Substitutions in a minibinder against a bacterial VOC domain-containing protein

The target was a bacterial VOC domain-containing protein.

Target sequence: MDIERITEIGIAVEDLEQATRLFVEVLGATAEPVRVVERYQMRYCMCRLGKVDFELMEPLEDQGVIADFLRKRGSGLHHVAFAVKDIEDGALVLERKGVRFVEDVPFDLCLEGVDFAGRRFDADVKITFAHPASLLGVLFEFIEYPPGYQTP

Starting binder sequence: SEEAVRIILDGLAELLRNPKATKQDVIAYLERAGAEYGVSDDMLDEIAVGLFTMKRYYPAMYDAVVAGQGVTVEQMAEAVQRHKAEYARKRQ

Predicted complex (target, then binder):
Amino acid sequence: MDIERITEIGIAVEDLEQATRLFVEVLGATAEPVRVVERYQMRYCMCRLGKVDFELMEPLEDQGVIADFLRKRGSGLHHVAFAVKDIEDGALVLERKGVRFVEDVPFDLCLEGVDFAGRRFDADVKITFAHPASLLGVLFEFIEYPPGYQTP
Amino acid sequence: SEEAVRIILDGLAELLRNPKATKQDVIAYLERAGAEYGVSDDMLDEIAVGLFTMKRYYPAMYDAVVAGQGVTVEQMAEAVQRHKAEYARKRQ
């Protein structure tokens, strides 16, 4: 896996508005509009702090990945995302080294609001998640952006 | 070396003729065979990456590997390079 940088840090929160105010007013982050993800039963706010996006995630209801996380562990760090090159090759190399992935192969997804050259764009990416049991109980996300995209 | 790699590819072809062979079966085989025949980790990575690139994007070449039709590691590497070049052009 050719890891270039950390691109996102996901944080599970109980109160999205309060968490967003903390990031914006205390830490000086720039917040994007709140978005809803029905598939994961959550809403989120991307907060840019320096060169890293912090994904603040609140469950819509009492079910789903984020709700389960909050119930078991409280508010806190949920996942770390890395910008990588050659994600399909790299995932296989890591699998040979004993890393287990949630998906069989990296999958295509359109990410909204990707920062590119100081502007936000939607980007078609390849993504895969390493199972937390393989990486110290931490959920690692790997994201390959399209060729020619540069992120800060 | 070259003979060791050829032996590994022959065994891989035999493994893959079982339609129930999984990715994990291939990985386990490569680990065992690599240790037995003294093949480097880099070469095993190249074989694995080449095989699964062909399986996903070039099924005729993958079928030739399974059939034992003499697909070389160099041809596998060429398939990987071709896929990466095609992917880059589509995203310009």

All structures and binding changes reported here were computed predictions, not laboratory measurements.

Mutant 1. The histidine 83 to phenylalanine variant showed much poorer predicted binding than the starting design, which remained the running best. His83, in the binder's fifth helix, had only grazed target Glu88, and the mutant could not be placed reliably on the target. Phenylalanine cannot hydrogen-bond to a carboxylate and may have suited this acidic spot poorly, although so light a contact did not fully explain the loss.

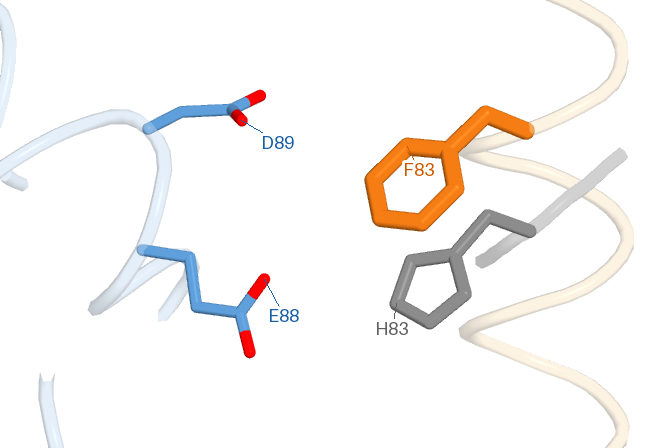
Histidine 83 to phenylalanine, with the old side chain in gray, the new one in orange, and target Glu88 and Asp89 in blue. In every panel, a dashed line is a polar contact in that particular model; the text counts only contacts that most of the models share.

Mutant 2. The lysine 84 to leucine variant was predicted to be a far weaker binder than the running best. Lys84, also in helix 5, had formed salt bridges with target Asp86 and Asp89. With leucine, no dependable binding mode emerged, probably because a hydrocarbon side chain left both carboxylates without their positive partner.

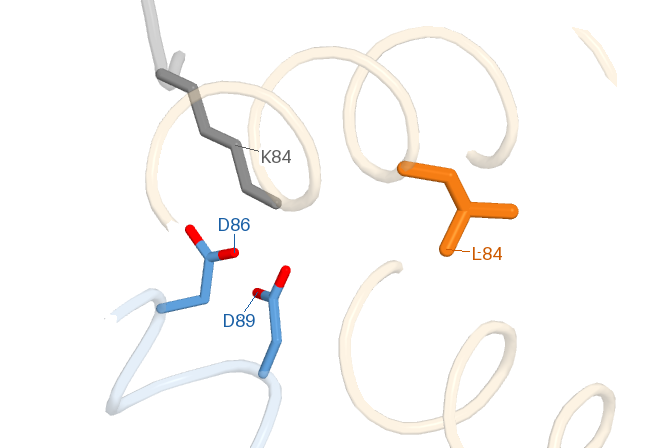
Lysine 84 to leucine, laid onto the earlier design's pose, with target Asp86 and Asp89.

Mutant 3. In modelled binding, the alanine 88 to isoleucine variant was essentially unchanged. Neither side chain at this helix 5 position made lasting contact with the target, so the added bulk apparently had nothing to pack against. Alanine was retained.

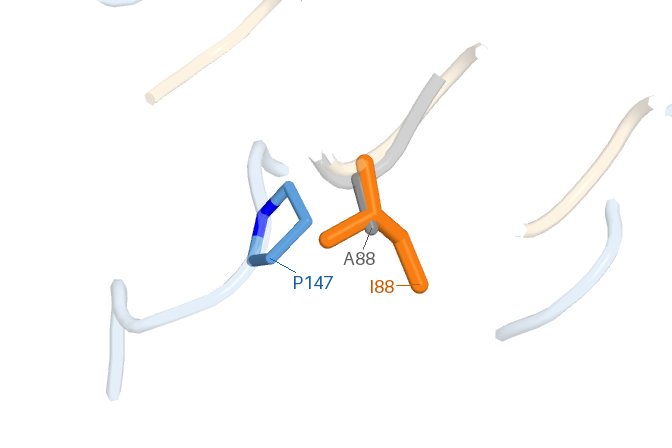
Alanine 88 to isoleucine, with target Pro147.

Mutant 4. For glutamate 31 to aspartate, predicted binding improved, and the mutant became the running best. This residue in binder helix 2 formed a salt bridge with target Arg96 both before and after the substitution, so the contacts alone did not explain the gain. Aspartate is one methylene shorter and may have held the same charge in a better position with less flexibility.

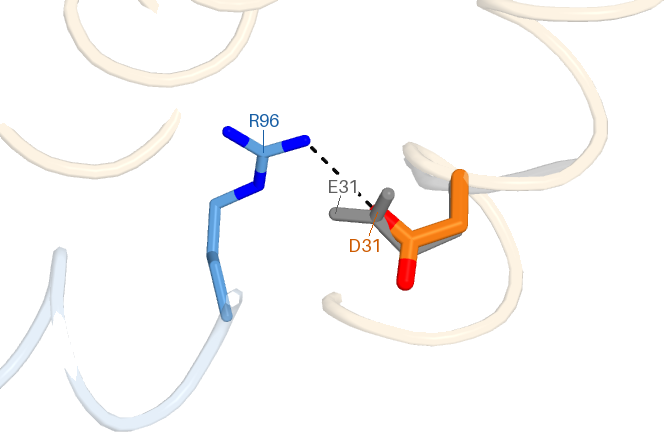
Glutamate 31 to aspartate, with target Arg96.

Mutant 5. The aspartate 41 to tyrosine variant showed much poorer computed binding. Asp41, in binder helix 3, had engaged target Arg96 through both a salt bridge and a backbone hydrogen bond. The mutant's position on the target was uncertain. A large neutral ring probably could not replace the compact carboxylate, even with Asp31 still available to pair with the arginine.

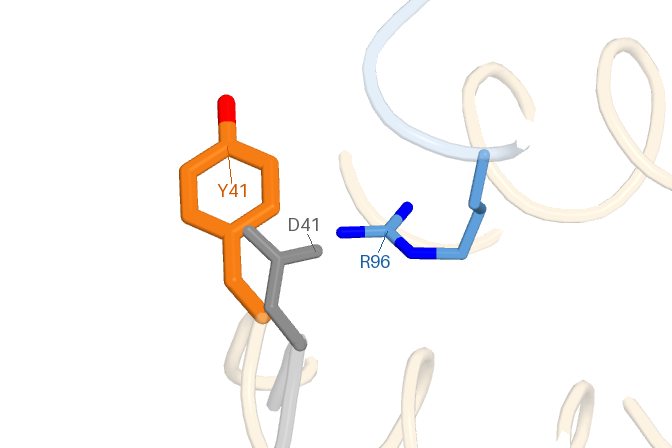
Aspartate 41 to tyrosine, with target Arg96.

Mutant 6. The valine 49 to lysine variant was expected to be a far weaker binder than the running best. Val49, in helix 3, had rested against target Asp89, and the substitution left no well-defined complex. Although lysine can pair with aspartate, this site lay near the target's hydrophobic Leu92 and Val93, where a long, charged side chain may have been hard to accommodate.

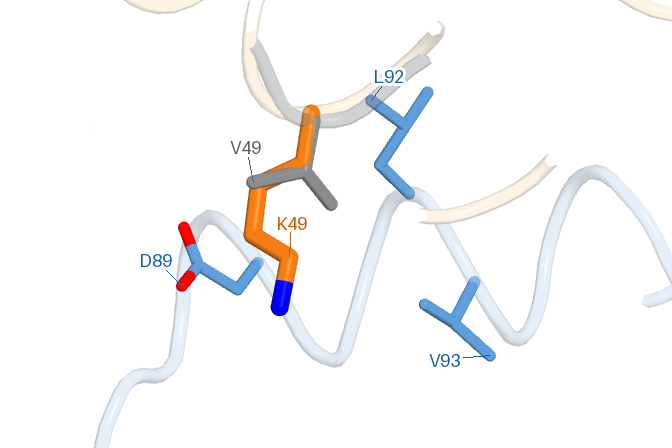
Valine 49 to lysine, laid onto the earlier design's pose, with target Asp89, Leu92 and Val93.

Mutant 7. Predicted binding of the threonine 53 to valine variant was severely impaired. Thr53, in helix 3, had no persistent target contact. Valine brushed target Asp89, while binder Ala48 lost its packing against target Leu92. Exchanging a hydroxyl for a methyl near a carboxylate may have shifted the helix, but these small contact changes did not account for the size of the effect.

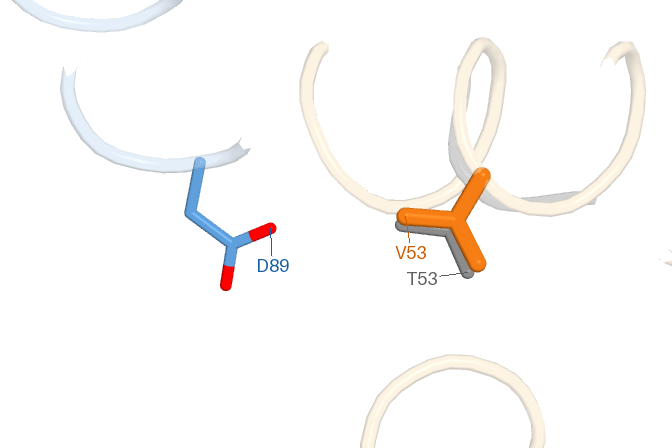
Threonine 53 to valine, with target Asp89.

Mutant 8. For phenylalanine 52 to valine, modelled binding deteriorated sharply. The ring of Phe52 had reached from binder helix 3 to pack against target Leu92, and the mutant had no convincing bound arrangement. Valine is also hydrophobic, but was probably too short to cover the leucine.

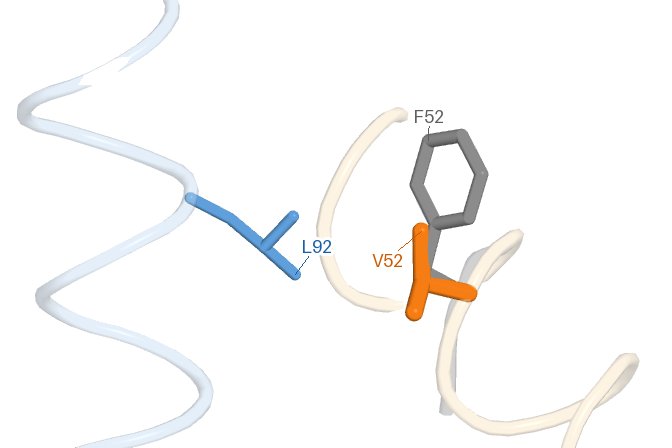
Phenylalanine 52 to valine, with target Leu92.

Mutant 9. The glutamine 81 to arginine variant showed better predicted binding and became the running best, carrying Asp31 with it. Neither residue at this helix 5 position touched the target consistently, so no direct contact explained the improvement. Long-range attraction to the target's acidic residues and stabilization of the binder itself were both possible.

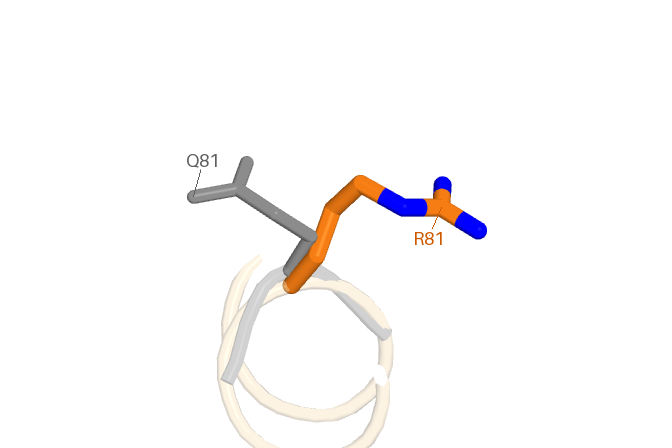
Glutamine 81 to arginine, with no target residue close enough to be drawn.

Mutant 10. The aspartate 31 to glutamate variant, which reversed the earlier substitution while keeping Arg81, was predicted to be a weaker binder than the running best. The salt bridge to target Arg96 was again present with either acid. Aspartate had thus been favored in both backgrounds, suggesting that side-chain length mattered as well as charge, and it was kept.

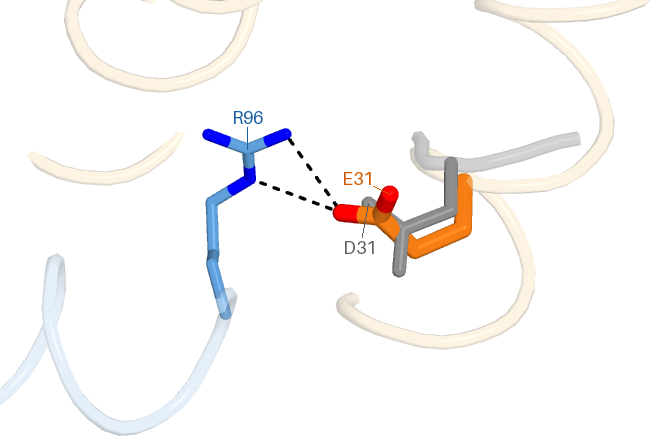
Aspartate 31 to glutamate, with target Arg96.

Mutant 11. In computed binding, the alanine 48 to tyrosine variant was improved, and it became the running best. Ala48, in helix 3, had touched only target Leu92. Tyrosine packed against both Leu92 and Arg96 and hydrogen-bonded to target Glu95, so its ring and hydroxyl appeared to suit this partly nonpolar, partly charged surface. Elsewhere, binder Asp41 and Asp45 gained salt bridges to target Lys97, and binder Val49 gained packing on Leu92. Binder Lys23 lost a hydrogen bond to the backbone of target Asp104, while binder Arg56 lost both a salt bridge to target Glu88 and an unfavorable proximity to target Lys126. These shifts may also have affected the outcome.

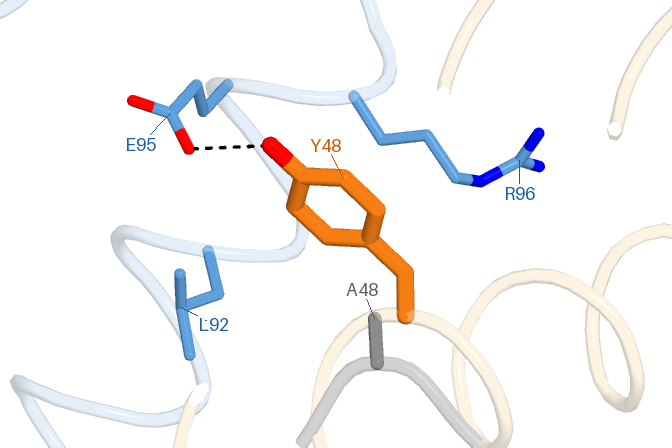
Alanine 48 to tyrosine, with target Leu92, Glu95 and Arg96.

Mutant 12. For isoleucine 27 to tyrosine, predicted binding deteriorated, and isoleucine was retained. Both side chains packed against target Arg96 from binder helix 2, and tyrosine added no new contact. The cause of the decline was unclear, although a second large ring may have crowded an arginine already contacted by Tyr48.

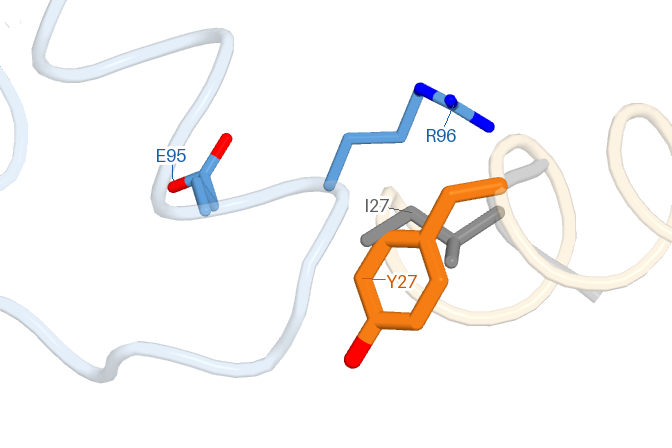
Isoleucine 27 to tyrosine, with target Glu95 and Arg96.

Mutant 13. The aspartate 63 to asparagine variant showed about the same modelled binding as the running best and was not carried forward. The position lay in binder helix 4, and neither residue engaged the target steadily. Its negative charge appeared to matter little to the interface.

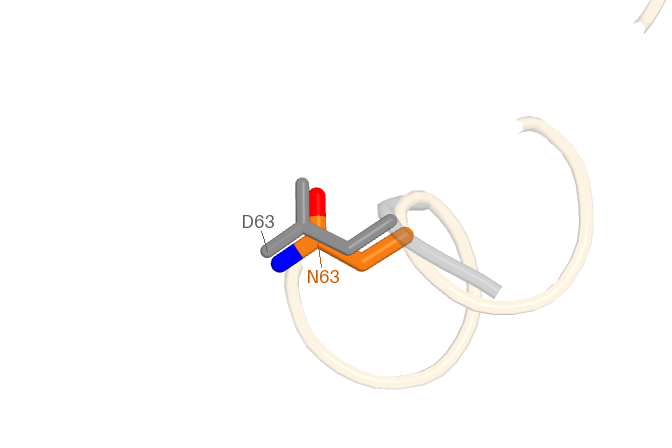
Aspartate 63 to asparagine, with no target residue close enough to be drawn.

Mutant 14. The arginine 91 to lysine variant was scarcely different from the running best in predicted binding. Arg91, at the end of helix 5, had hydrogen-bonded to the backbone of target Asp124, formed a salt bridge with Glu144, and packed against Pro146 and Pro147. Lysine only packed against Asp124, while binder Arg56 regained its salt bridge to target Glu88. Either that bridge offset the losses or the terminal contacts contributed little. Arginine was kept.

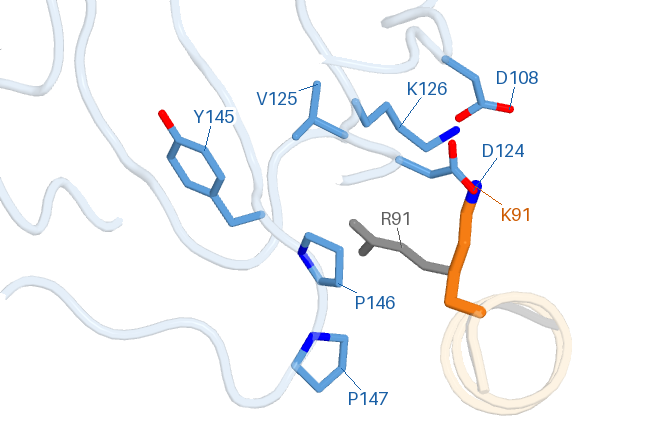
Arginine 91 to lysine, with target residues including Asp124, Pro146 and Pro147.

Mutant 15. Predicted binding of the tyrosine 48 to histidine variant was impaired. Histidine still packed against target Leu92 and Arg96, but hydrogen-bonded to the Leu92 backbone instead of to Glu95. Together with the alanine comparison, this suggested that the site favored a ring with enough reach to place a hydrogen-bond donor at Glu95.

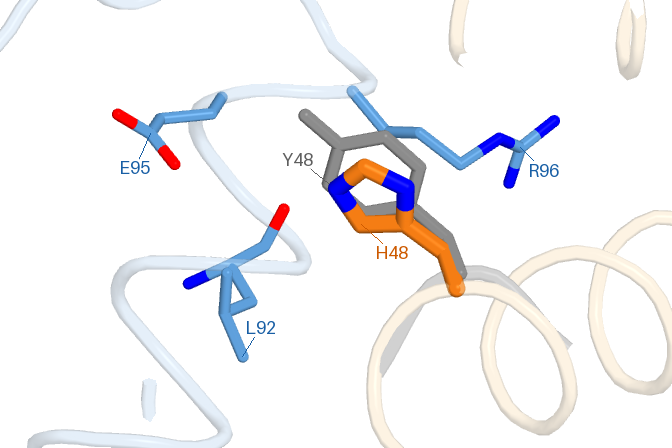
Tyrosine 48 to histidine, with target Leu92, Glu95 and Arg96.

The best design overall was mutant 11, which combined glutamate 31 to aspartate, alanine 48 to tyrosine and glutamine 81 to arginine. Its interface was modelled with confidence, and it was predicted to bind far better than the starting design.

Final binder sequence: SEEAVRIILDGLAELLRNPKATKQDVIAYLDRAGAEYGVSDDMLDEIYVGLFTMKRYYPAMYDAVVAGQGVTVEQMAEAVRRHKAEYARKRQ

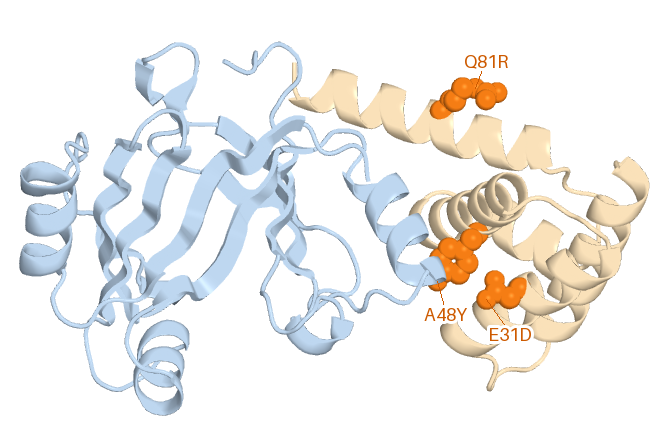
The final complex, with the target in pale blue, the binder in pale orange and the side chains that differ from the start as orange spheres.

The predictions favored a binder that covered Leu92 on the target's helix and complemented the charges on either side. Around Leu92, they favored a large hydrophobic ring at binder position 52, a small nonpolar residue at 49, and a tyrosine at 48 that also reached Glu95. Target Arg96 and Lys97 were met by acids: aspartate rather than glutamate at 31, Asp41, and the untested Asp45, with Ile27 packing on the arginine. At the acidic end, binder Lys84 paired with target Asp86 and Asp89, and His83 hydrogen-bonded to Glu88 in the final model. Binder Lys23 and Tyr57 made further polar contacts but were not varied. Arg81 was favored without a direct contact, whereas the substitutions at 63, 88 and 91 made little difference.

The models argued against hydrophobic replacements for binder His83, Lys84 or Thr53, lysine at 49, smaller side chains at 48 or 52, and tyrosine at 27 or 41. Most of these preferences rested on a single substitution.